The binder covers a patch of helices and loops on a ComF family protein from Pontibacterium. On this surface, leucine, phenylalanine, proline and cysteine side chains lie alongside acidic aspartates, a lysine and a tyrosine.

Target sequence: MNKHQDNYRLFFSQCVLCKGRTKRTQGICSDCVKDLPWIKHHCPCCFLPQEHDHLCQQCSAKTPAFQSVSALFDYQFPVNQLIAQIKYHDKPVYMAALAELMARHLSNAPQPDVLIPVPLHRSRLRERGYNQAEILARGVGRQLGIPVRCDLLSKTRATAQQMSLDRSSRQKNLKAAFECRPYSAQHIVLIDDVMTTGTTVREICKHLRQSPQQVIDVWVLVRTAEDR

The starting design is a helical minibinder of 90 residues: MLSEEIKKFFERLKEFVKQKNNDQVFNAVEQLEKELEKPDTEEEIEQSKRILRFIKRYVKHRGPDELPYLKEIEKLLEEKEEKIKKKKKN

Predicted starting complex, target first:
């Protein structure tokens, strides 16, 4: 048995929220799960929380490059605090709890051929020391039996060497902020912790798409309106 | 806007949670106090109810002697909710 691969515990001693009893495989107890800020009404395409279930203005105005977004929560208490703690305080137990919950919630969704985490820029990865989307993807993928490819996408940086170009050429270089290695899959899920405007996800989908027959879906813990 | 009695209950809860060294729950108590000082909307009431349920579950497990203070805060939230329902019917 590979010690490094099997040393990660998926067992929880208590609920990460209320500190009460929970099932060993569930980091958030059932009572706390019921009280999470689940999105009730949303855009059927991008899952933007709203008071109705019709397409949002953005998806009505322009067909997105993804087929659908599945999201669990609005960016509200206590999920907003869990995500903030993960980003700044290295809370692997919180991420494990959220990944388990996400995987269980999405277990009946069409299962993709591959999960691809949204990349962090190299400077943010260096500062933070890890990519939370990658950890989420690995947890979800392990529980659902879906391969995870963390090596396919990278976030590139527009270079200052492009400043001598005209404005049109600089805009193209900004649009090439992502690179995708060759891959073979027909159903892809792009996974992240928070989706706000969806600009990043929409741009990534353009770099992922190899044919119109591919299905590209997005899974996120949190979908929220702008300005978070 | 909060009565001095309710402010005292919040200070008691903050002290209790601080002794338990739980930043997450401490932030929840602070957020609830802020939410209850604001003008009331239906959305704000629902968020406050969610925060309160989280705090109650924690207190039930870690310090049930603090539950009476939460019941007083819960009564305030119920009063605010009833005010909103009456305005909508009128």
């Amino acid at each position: 048995m590979n010690k490094h691969q099997d040393n990660y515990r998926l067992f929880f001693s208590q609920c990460v929220l209320c500190k009460g009893r929970t099932k060993r495989t569930q980091g958030i107890c059932s009572d706390c799960v019921k009280d999470l800020p689940w999105i009730k009404h949303h855009c059927p395409c991008c899952f933007l929380p709203q008071e109705h279930d019709h397409l949002c203005q953005q998806c009505s105005a322009k067909t997105p490059a993804f087929q659908s977004v599945s999201a669990l929560f609005d960016y509200q208490f206590p999920v907003n605090q869990l995500i903030a703690q993960i980003k700044y305080h290295d809370k692997p137990v919180y991420m494990a709890a959220l990944a388990e919950l996400m995987a269980r919630h999405l277990s009946n969704a069409p299962q993709p051929d591959v999960l691809i985490p949204v990349p962090l820029h190299r400077s943010r990865l260096r500062e933070r020391g890890y990519n939370q989307a990658e950890i989420l993807a690995r947890g979800v993928g392990r529980q659902l039996g879906i391969p995870v490819r963390c090596d396919l996408l990278s976030k590139t940086r527009a270079t200052a060497q492009q400043m001598s170009l005209d404005r049109s050429s600089r805009q193209k270089n900004l649009k090439a902020a992502f690179e995708c290695r060759p891959y073979s899959a027909q159903h892809i899920v792009l996974i992240d912790d928070v989706m706000t405007t969806g600009t990043t996800v929409r741009e990534i989908c353009k770099h992922l798409r190899q044919s119109p027959q591919q299905v590209i879906d997005v899974w996120v813990l949190v979908r929220t309106a702008e300005d978070r | 806007m909060l009565s001095e009695e309710i402010k005292k209950f919040f200070e008691r809860l903050k002290e209790f949670v601080k002794q338990k060294n739980n930043d997450q729950v401490f932030n929840a108590v602070e957020q609830l106090e802020k939410e209850l000082e604001k003008p009331d909307t239906e959305e704000e009431i629902e968020q406050s109810k969610r925060i309160l349920r989280f705090i109650k579950r924690y207190v039930k497990h870690r310090g049930p002697d603090e539950l009476p203070y939460l019941k007083e805060i819960e009564k305030l939230l119920e009063e605010k909710e009833e005010k909103i329902k009456k305005k909508k019917k009128n």

All structures and outcomes here are computed by a predictive model, and real binding may differ. Each variant is made from the parent sequence, meaning the best design so far, and mutations are always in the binder.

The first variant carries Q24K, K56R, V59I and H61N. Q24, in helix 2, hydrogen-bonds to target Y94. In helix 3, H61 rests against target C18 and G20, while K56 and V59 have no lasting contact. How does its predicted affinity compare with that of the starting design?

Prediction: It falls short, and the mutations are dropped. K24 keeps the bond to target Y94 and adds one to the V16 backbone, but sits near the target's positive K19. N61 only grazes target C18 and G20. Charge repulsion and lost packing could both contribute.

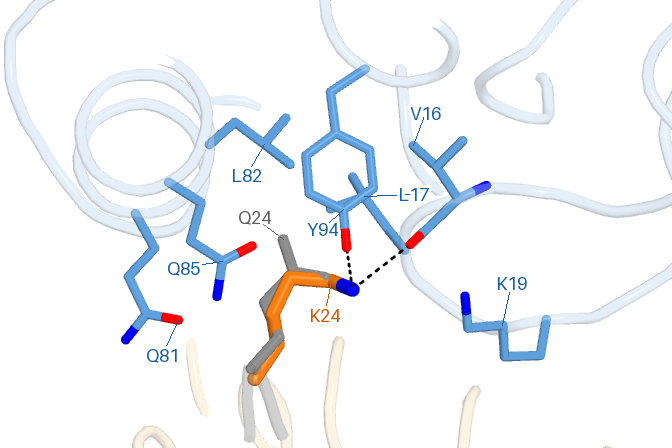
Q24K near target V16, K19 and Y94, with the old side chain gray, the new one orange and target residues blue. Throughout, dashed lines are the polar contacts of just the one model drawn; the text follows the consensus of the predictions, so the two can differ.

The next variant combines N22D, E43D, R57L and Y58L. Loop residue N22 brushes target K19, and E43 in helix 3 brushes target Q76. Further along that helix, R57 lies against target C18, D31, C32 and D35, forming a salt bridge with the last, and Y58 meets target C18 and K19. Is predicted binding stronger or weaker?

Prediction: Weaker. The model cannot place this binder reliably, so its contacts are unknown. Losing a salt bridge and an aromatic ring is a plausible cause, though no mutation is isolated.

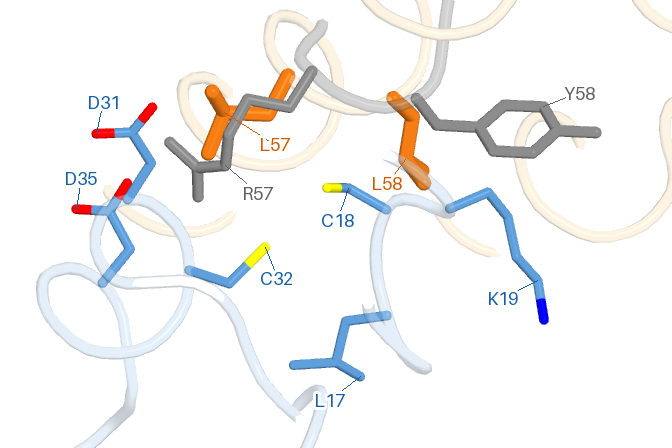
R57L and Y58L with target C18, K19, D31, C32 and D35.

Now take E43F, R53F, H61I and R62K, all in helix 3. E43 skims target Q76, R53 forms a salt bridge with target D35, H61 touches target C18 and G20, and R62 leans on target K19. Do these mutations reduce the modelled hold on the target?

Prediction: Yes, the hold is reduced, and the parent sequence stands. No dependable binding arrangement emerges, so contacts cannot show which change matters.

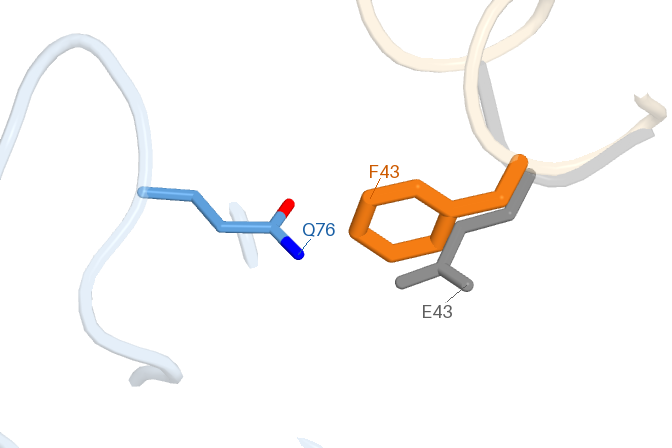
E43F beside target Q76, with the variant laid onto the earlier design's pose.

Consider K7A and E11N in helix 1, V25I in helix 2 and D65E in helix 4. None of the original residues is in steady contact with the target. How does this variant's expected affinity compare with that of the parent sequence?

Prediction: It is higher, and all four mutations are carried forward. I25 lightly touches target L17, and binder Q24 now nestles against target Y94. Binder R57 loses its packing against target D35 but keeps the salt bridge. The larger isoleucine may adjust how helix 2 sits, but these small shifts do not clearly explain the gain.

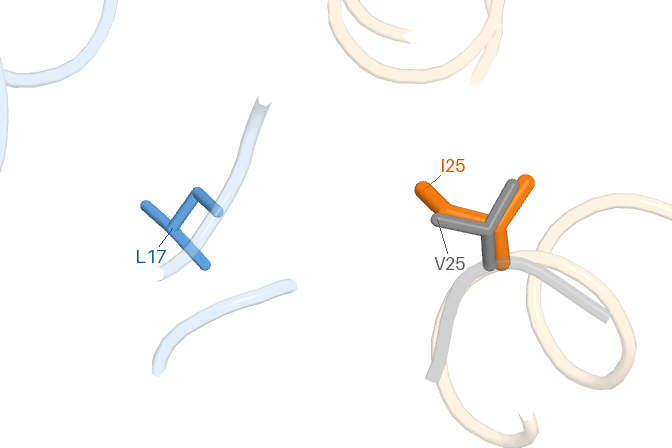
V25I next to target L17.

R57F is made alone. The arginine runs along target C18, D31 and C32 and pairs with the charge of D35. Which word fits the computed binding, stronger or weaker?

Prediction: Weaker, by a wide margin, and the binder has no trustworthy placement. Phenylalanine supplies bulk without a positive charge, which probably suits this acidic patch poorly.

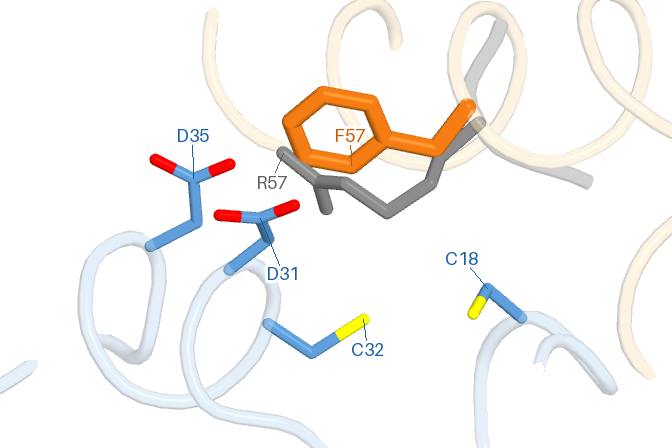
R57F with target C18, D31, C32 and D35.

F54Y adds a hydroxyl to a ring in helix 3. In the parent sequence, F54 sits among target L17, C32, D35, F77 and P78. Does the mutation loosen the predicted hold?

Prediction: Yes, greatly. Y54 retains only target L17 and F77. Binder R50 and R57 gain packing against target D35, while binder Q24 loses its packing against target Y94. The largely nonpolar site seems to have no comfortable place for the hydroxyl.

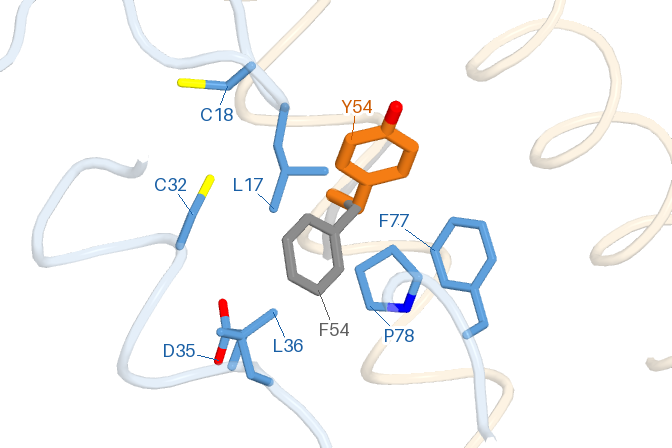
F54Y among target L17, C32, D35, F77 and P78.

Another variant joins R50V, R53K, R57Q and R62P. R50, in helix 3, rests on target P37 and hydrogen-bonds to target Q76. R53 and R57 each form a salt bridge with target D35, and R62 touches target K19. Where does its predicted affinity stand against the parent sequence?

Prediction: Far below it, with no reliable model of the complex. The arginine contacts may be missed, and proline may disturb the helix, but these effects cannot be separated.

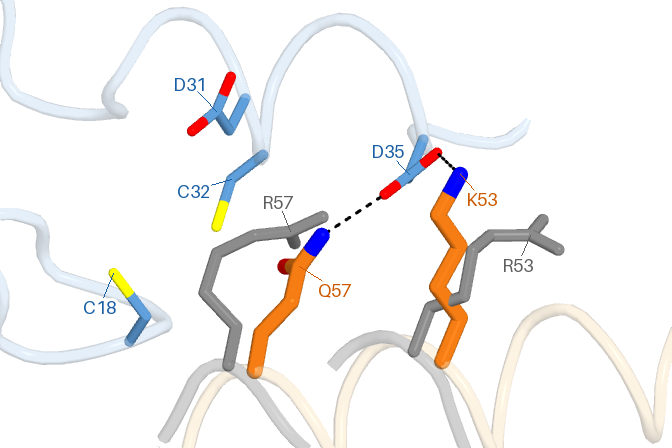
R57Q and R53K with target C18, D31, C32 and D35.

R57Q is now made by itself, replacing the arginine that spans target C18, D31 and C32 and pairs with D35. Is the expected binding stronger or weaker?

Prediction: Much weaker. Q57 makes only glancing contact with target C18 and D31, and the salt bridge is gone. Taken with R57F, this suggests that the position needs both reach and positive charge.

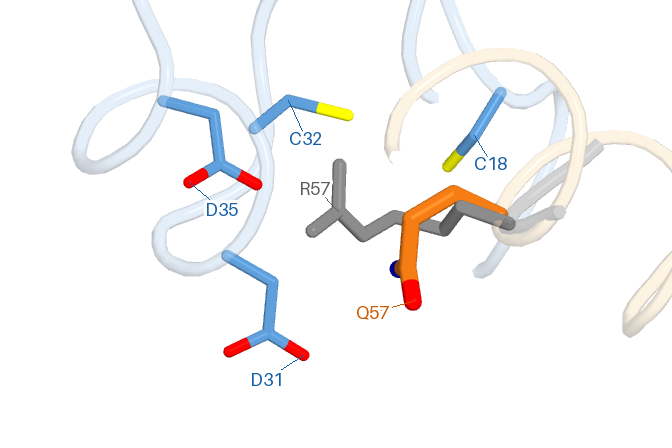
R57Q alone, facing target C18, D31, C32 and D35.

R53I puts a branched, nonpolar side chain one helical turn from binder R57. The original R53 also forms a salt bridge with target D35. Does this mutation reduce the computed hold?

Prediction: No, the hold becomes firmer, and R53I joins the parent sequence. I53 lies against target D35. With binder R57 already pairing with that aspartate, a second positive charge may be worth less than a compact side chain that fits snugly.

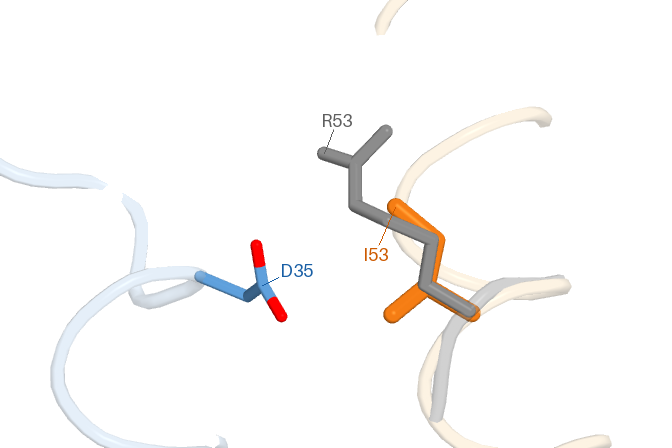
R53I beside target D35.

Next come I53V, F54W, R57H and R62G together. I53 touches target D35, and F54 is surrounded by target L17, C32, D35, L36, F77 and P78. R57 supplies the salt bridge, and R62 meets target K19. How does the modelled affinity compare with that of the parent sequence?

Prediction: It falls far short, and the binder's position is uncertain. Tryptophan may be too large for its site, and histidine too short and too rarely charged to replace arginine, but neither is tested alone.

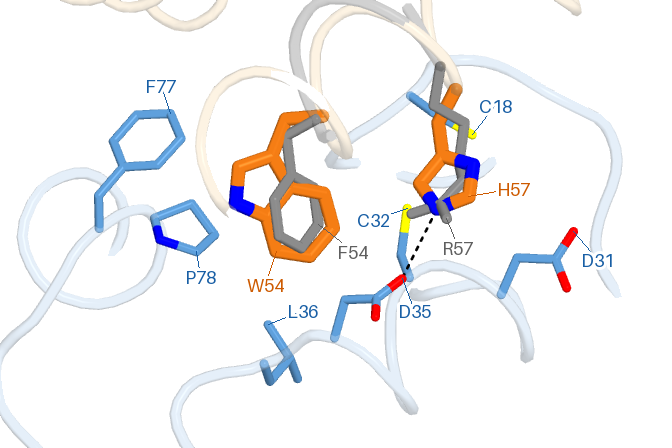
F54W and R57H with target C18, C32, D35, F77 and P78.

Suppose the mutations are N22M, R50K, F54V and R62D. N22 grazes target K19 and R62 rests against it. R50 contacts target P37 and Q76, and F54 fills the site around target F77. Is predicted binding stronger or weaker?

Prediction: Far weaker, with no credible docked structure. Valine could leave much of the ring's space empty, and lysine may not reproduce arginine's hydrogen bonding. Any attraction between binder D62 and target K19 apparently fails to compensate.

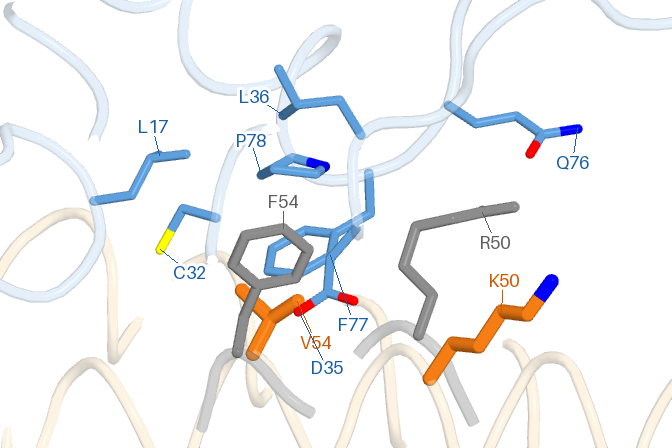
F54V and R50K with target L17, D35, Q76, F77 and P78.

Take Q31D, R50D, I51V and F54H. Binder Q31, in helix 2, just reaches target Q81. R50 bonds to target Q76, while I51 and F54 both press on target F77. Do these mutations lessen the expected hold?

Prediction: Yes, sharply, and the model finds no convincing fit. Added negative charge near an acidic surface and reduced nonpolar packing are both possible reasons.

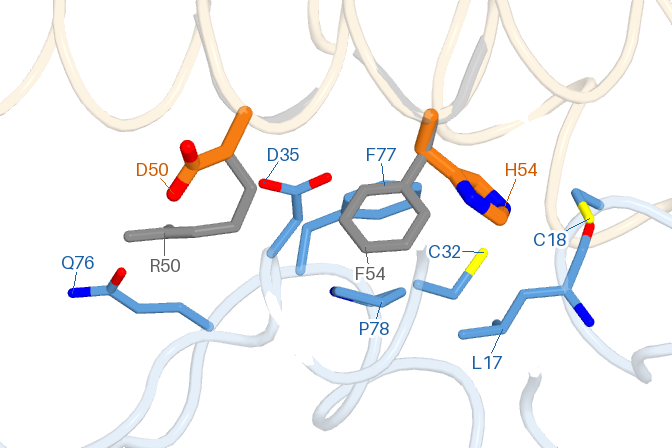
F54H and R50D near target D35, Q76 and F77, with the variant laid onto the earlier design's pose.

F54I alone exchanges the ring for a branched side chain that is also nonpolar. F54 contacts target L17, C32, D35, L36, F77 and P78. How does the variant's predicted affinity measure up to the parent sequence?

Prediction: It is far lower. I54 reaches only target F77 and P78, although binder R50 gains a hydrogen bond to the backbone of target D35. Since tyrosine also fares badly, the site appears to select for phenylalanine's shape as well as its nonpolar character.

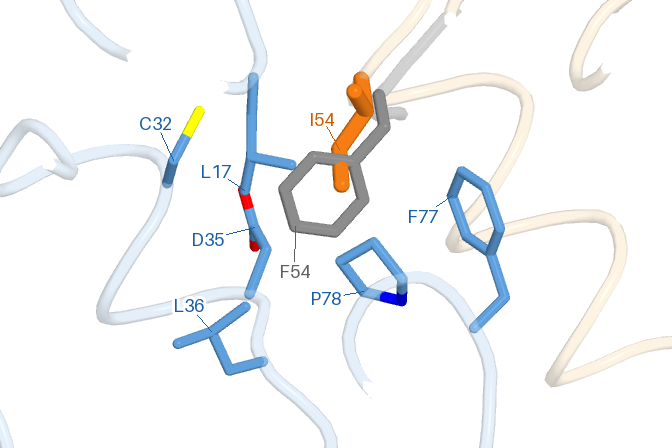
F54I among target L17, C32, D35, L36, F77 and P78.

Y58L, made by itself, replaces the helix 3 tyrosine that lies against target C18 and K19. Stronger or weaker: which describes the modelled binding?

Prediction: Much weaker. L58 touches the same target residues, while binder F54 loses contact with target L36. The contacts explain little of so large a drop, though a flat ring may cover this loop better and help keep the helix seated.

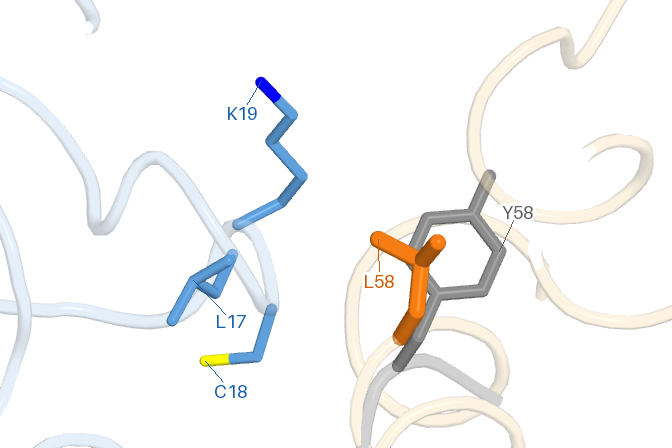
Y58L with target L17, C18 and K19.

I53V removes one carbon from the isoleucine resting on target D35. Does it reduce the predicted hold?

Prediction: Yes, the hold is reduced, so isoleucine stays. V53 still meets target D35, and no lost partner accounts for the difference. The smaller side chain may simply bury less surface.

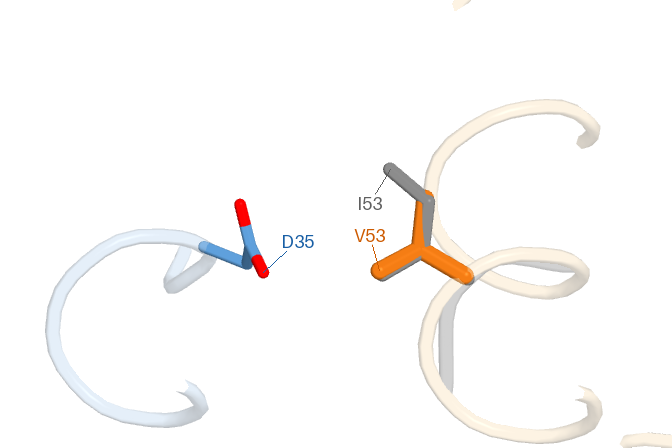
I53V beside target D35.

R50N puts a short, neutral amide in place of the arginine that lies on target P37 and hydrogen-bonds to target Q76. How does the computed affinity compare with that of the parent sequence?

Prediction: It falls far short. The binder is modelled in a different position, where N50 bonds to the backbone of target S60 and A61 and touches target S60 and T63. Arginine's reach may help anchor the original arrangement.

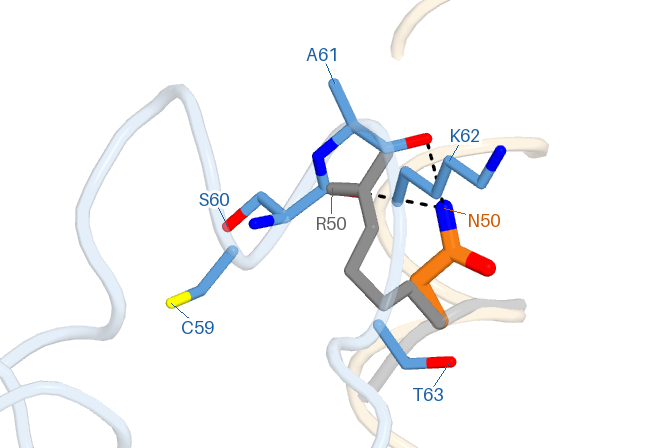
R50N near target S60, A61 and T63, with the old binder laid onto the new pose.

Q24L makes a helix 2 position nonpolar. The glutamine both hydrogen-bonds to target Y94 and rests against it. Is the expected binding stronger or weaker?

Prediction: Stronger, and Q24L is kept. L24 gives up the hydrogen bond but settles among target L17, F77, Q81, L82 and Y94, and binder N27 gains a hydrogen bond to target Q81. This mostly nonpolar site probably rewards burying a leucine, which also fits the poorer result of the variant containing Q24K.

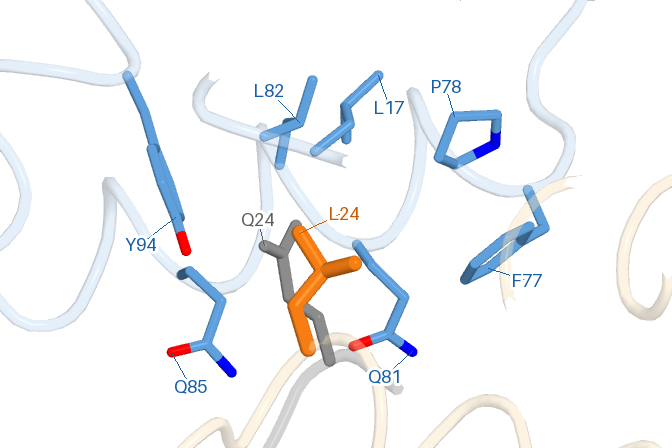
Q24L among target L17, F77, Q81, L82 and Y94.

The best design overall carries K7A, E11N, Q24L, V25I, R53I and D65E, and it is predicted to bind far better than the starting design.

Final sequence: MLSEEIAKFFNRLKEFVKQKNNDLIFNAVEQLEKELEKPDTEEEIEQSKRILIFIKRYVKHRGPEELPYLKEIEKLLEEKEEKIKKKKKN

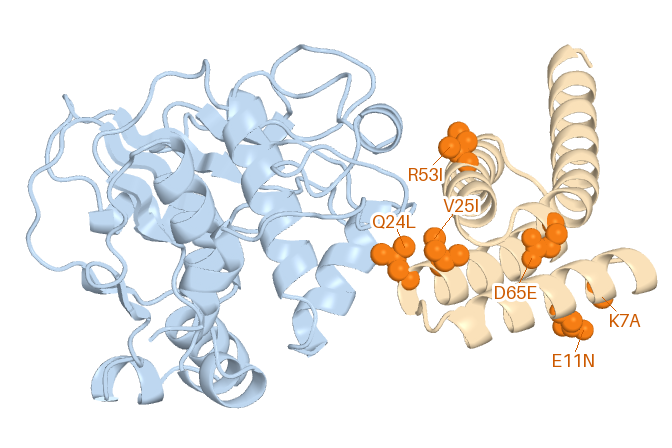
The whole final complex, with the target pale blue, the binder pale orange and side chains that differ from the start as orange spheres.

The predictions favor a binder that covers target L17 and F77 with closely fitting nonpolar side chains. Leucine at binder position 24 and phenylalanine at 54 do this from neighboring helices, with A28 and I51 also against target F77. At target D35, they favor a salt bridge from binder R57 and packing from I53, where isoleucine does better than arginine or valine. Around this core, they favor arginine at 50, reaching target P37 and Q76, and tyrosine at 58, covering target C18 and K19. Binder H61 and R62 also line the target loop from C18 to G20, but they change only alongside other residues, so their individual worth is uncertain.

The changes to avoid, on these predictions, are adding a hydroxyl to F54 or trading its ring for a smaller side chain, putting a neutral residue at 57, shortening R50 to asparagine, and replacing Y58 with leucine. More tentatively, position 24 should not bring a positive charge close to target K19.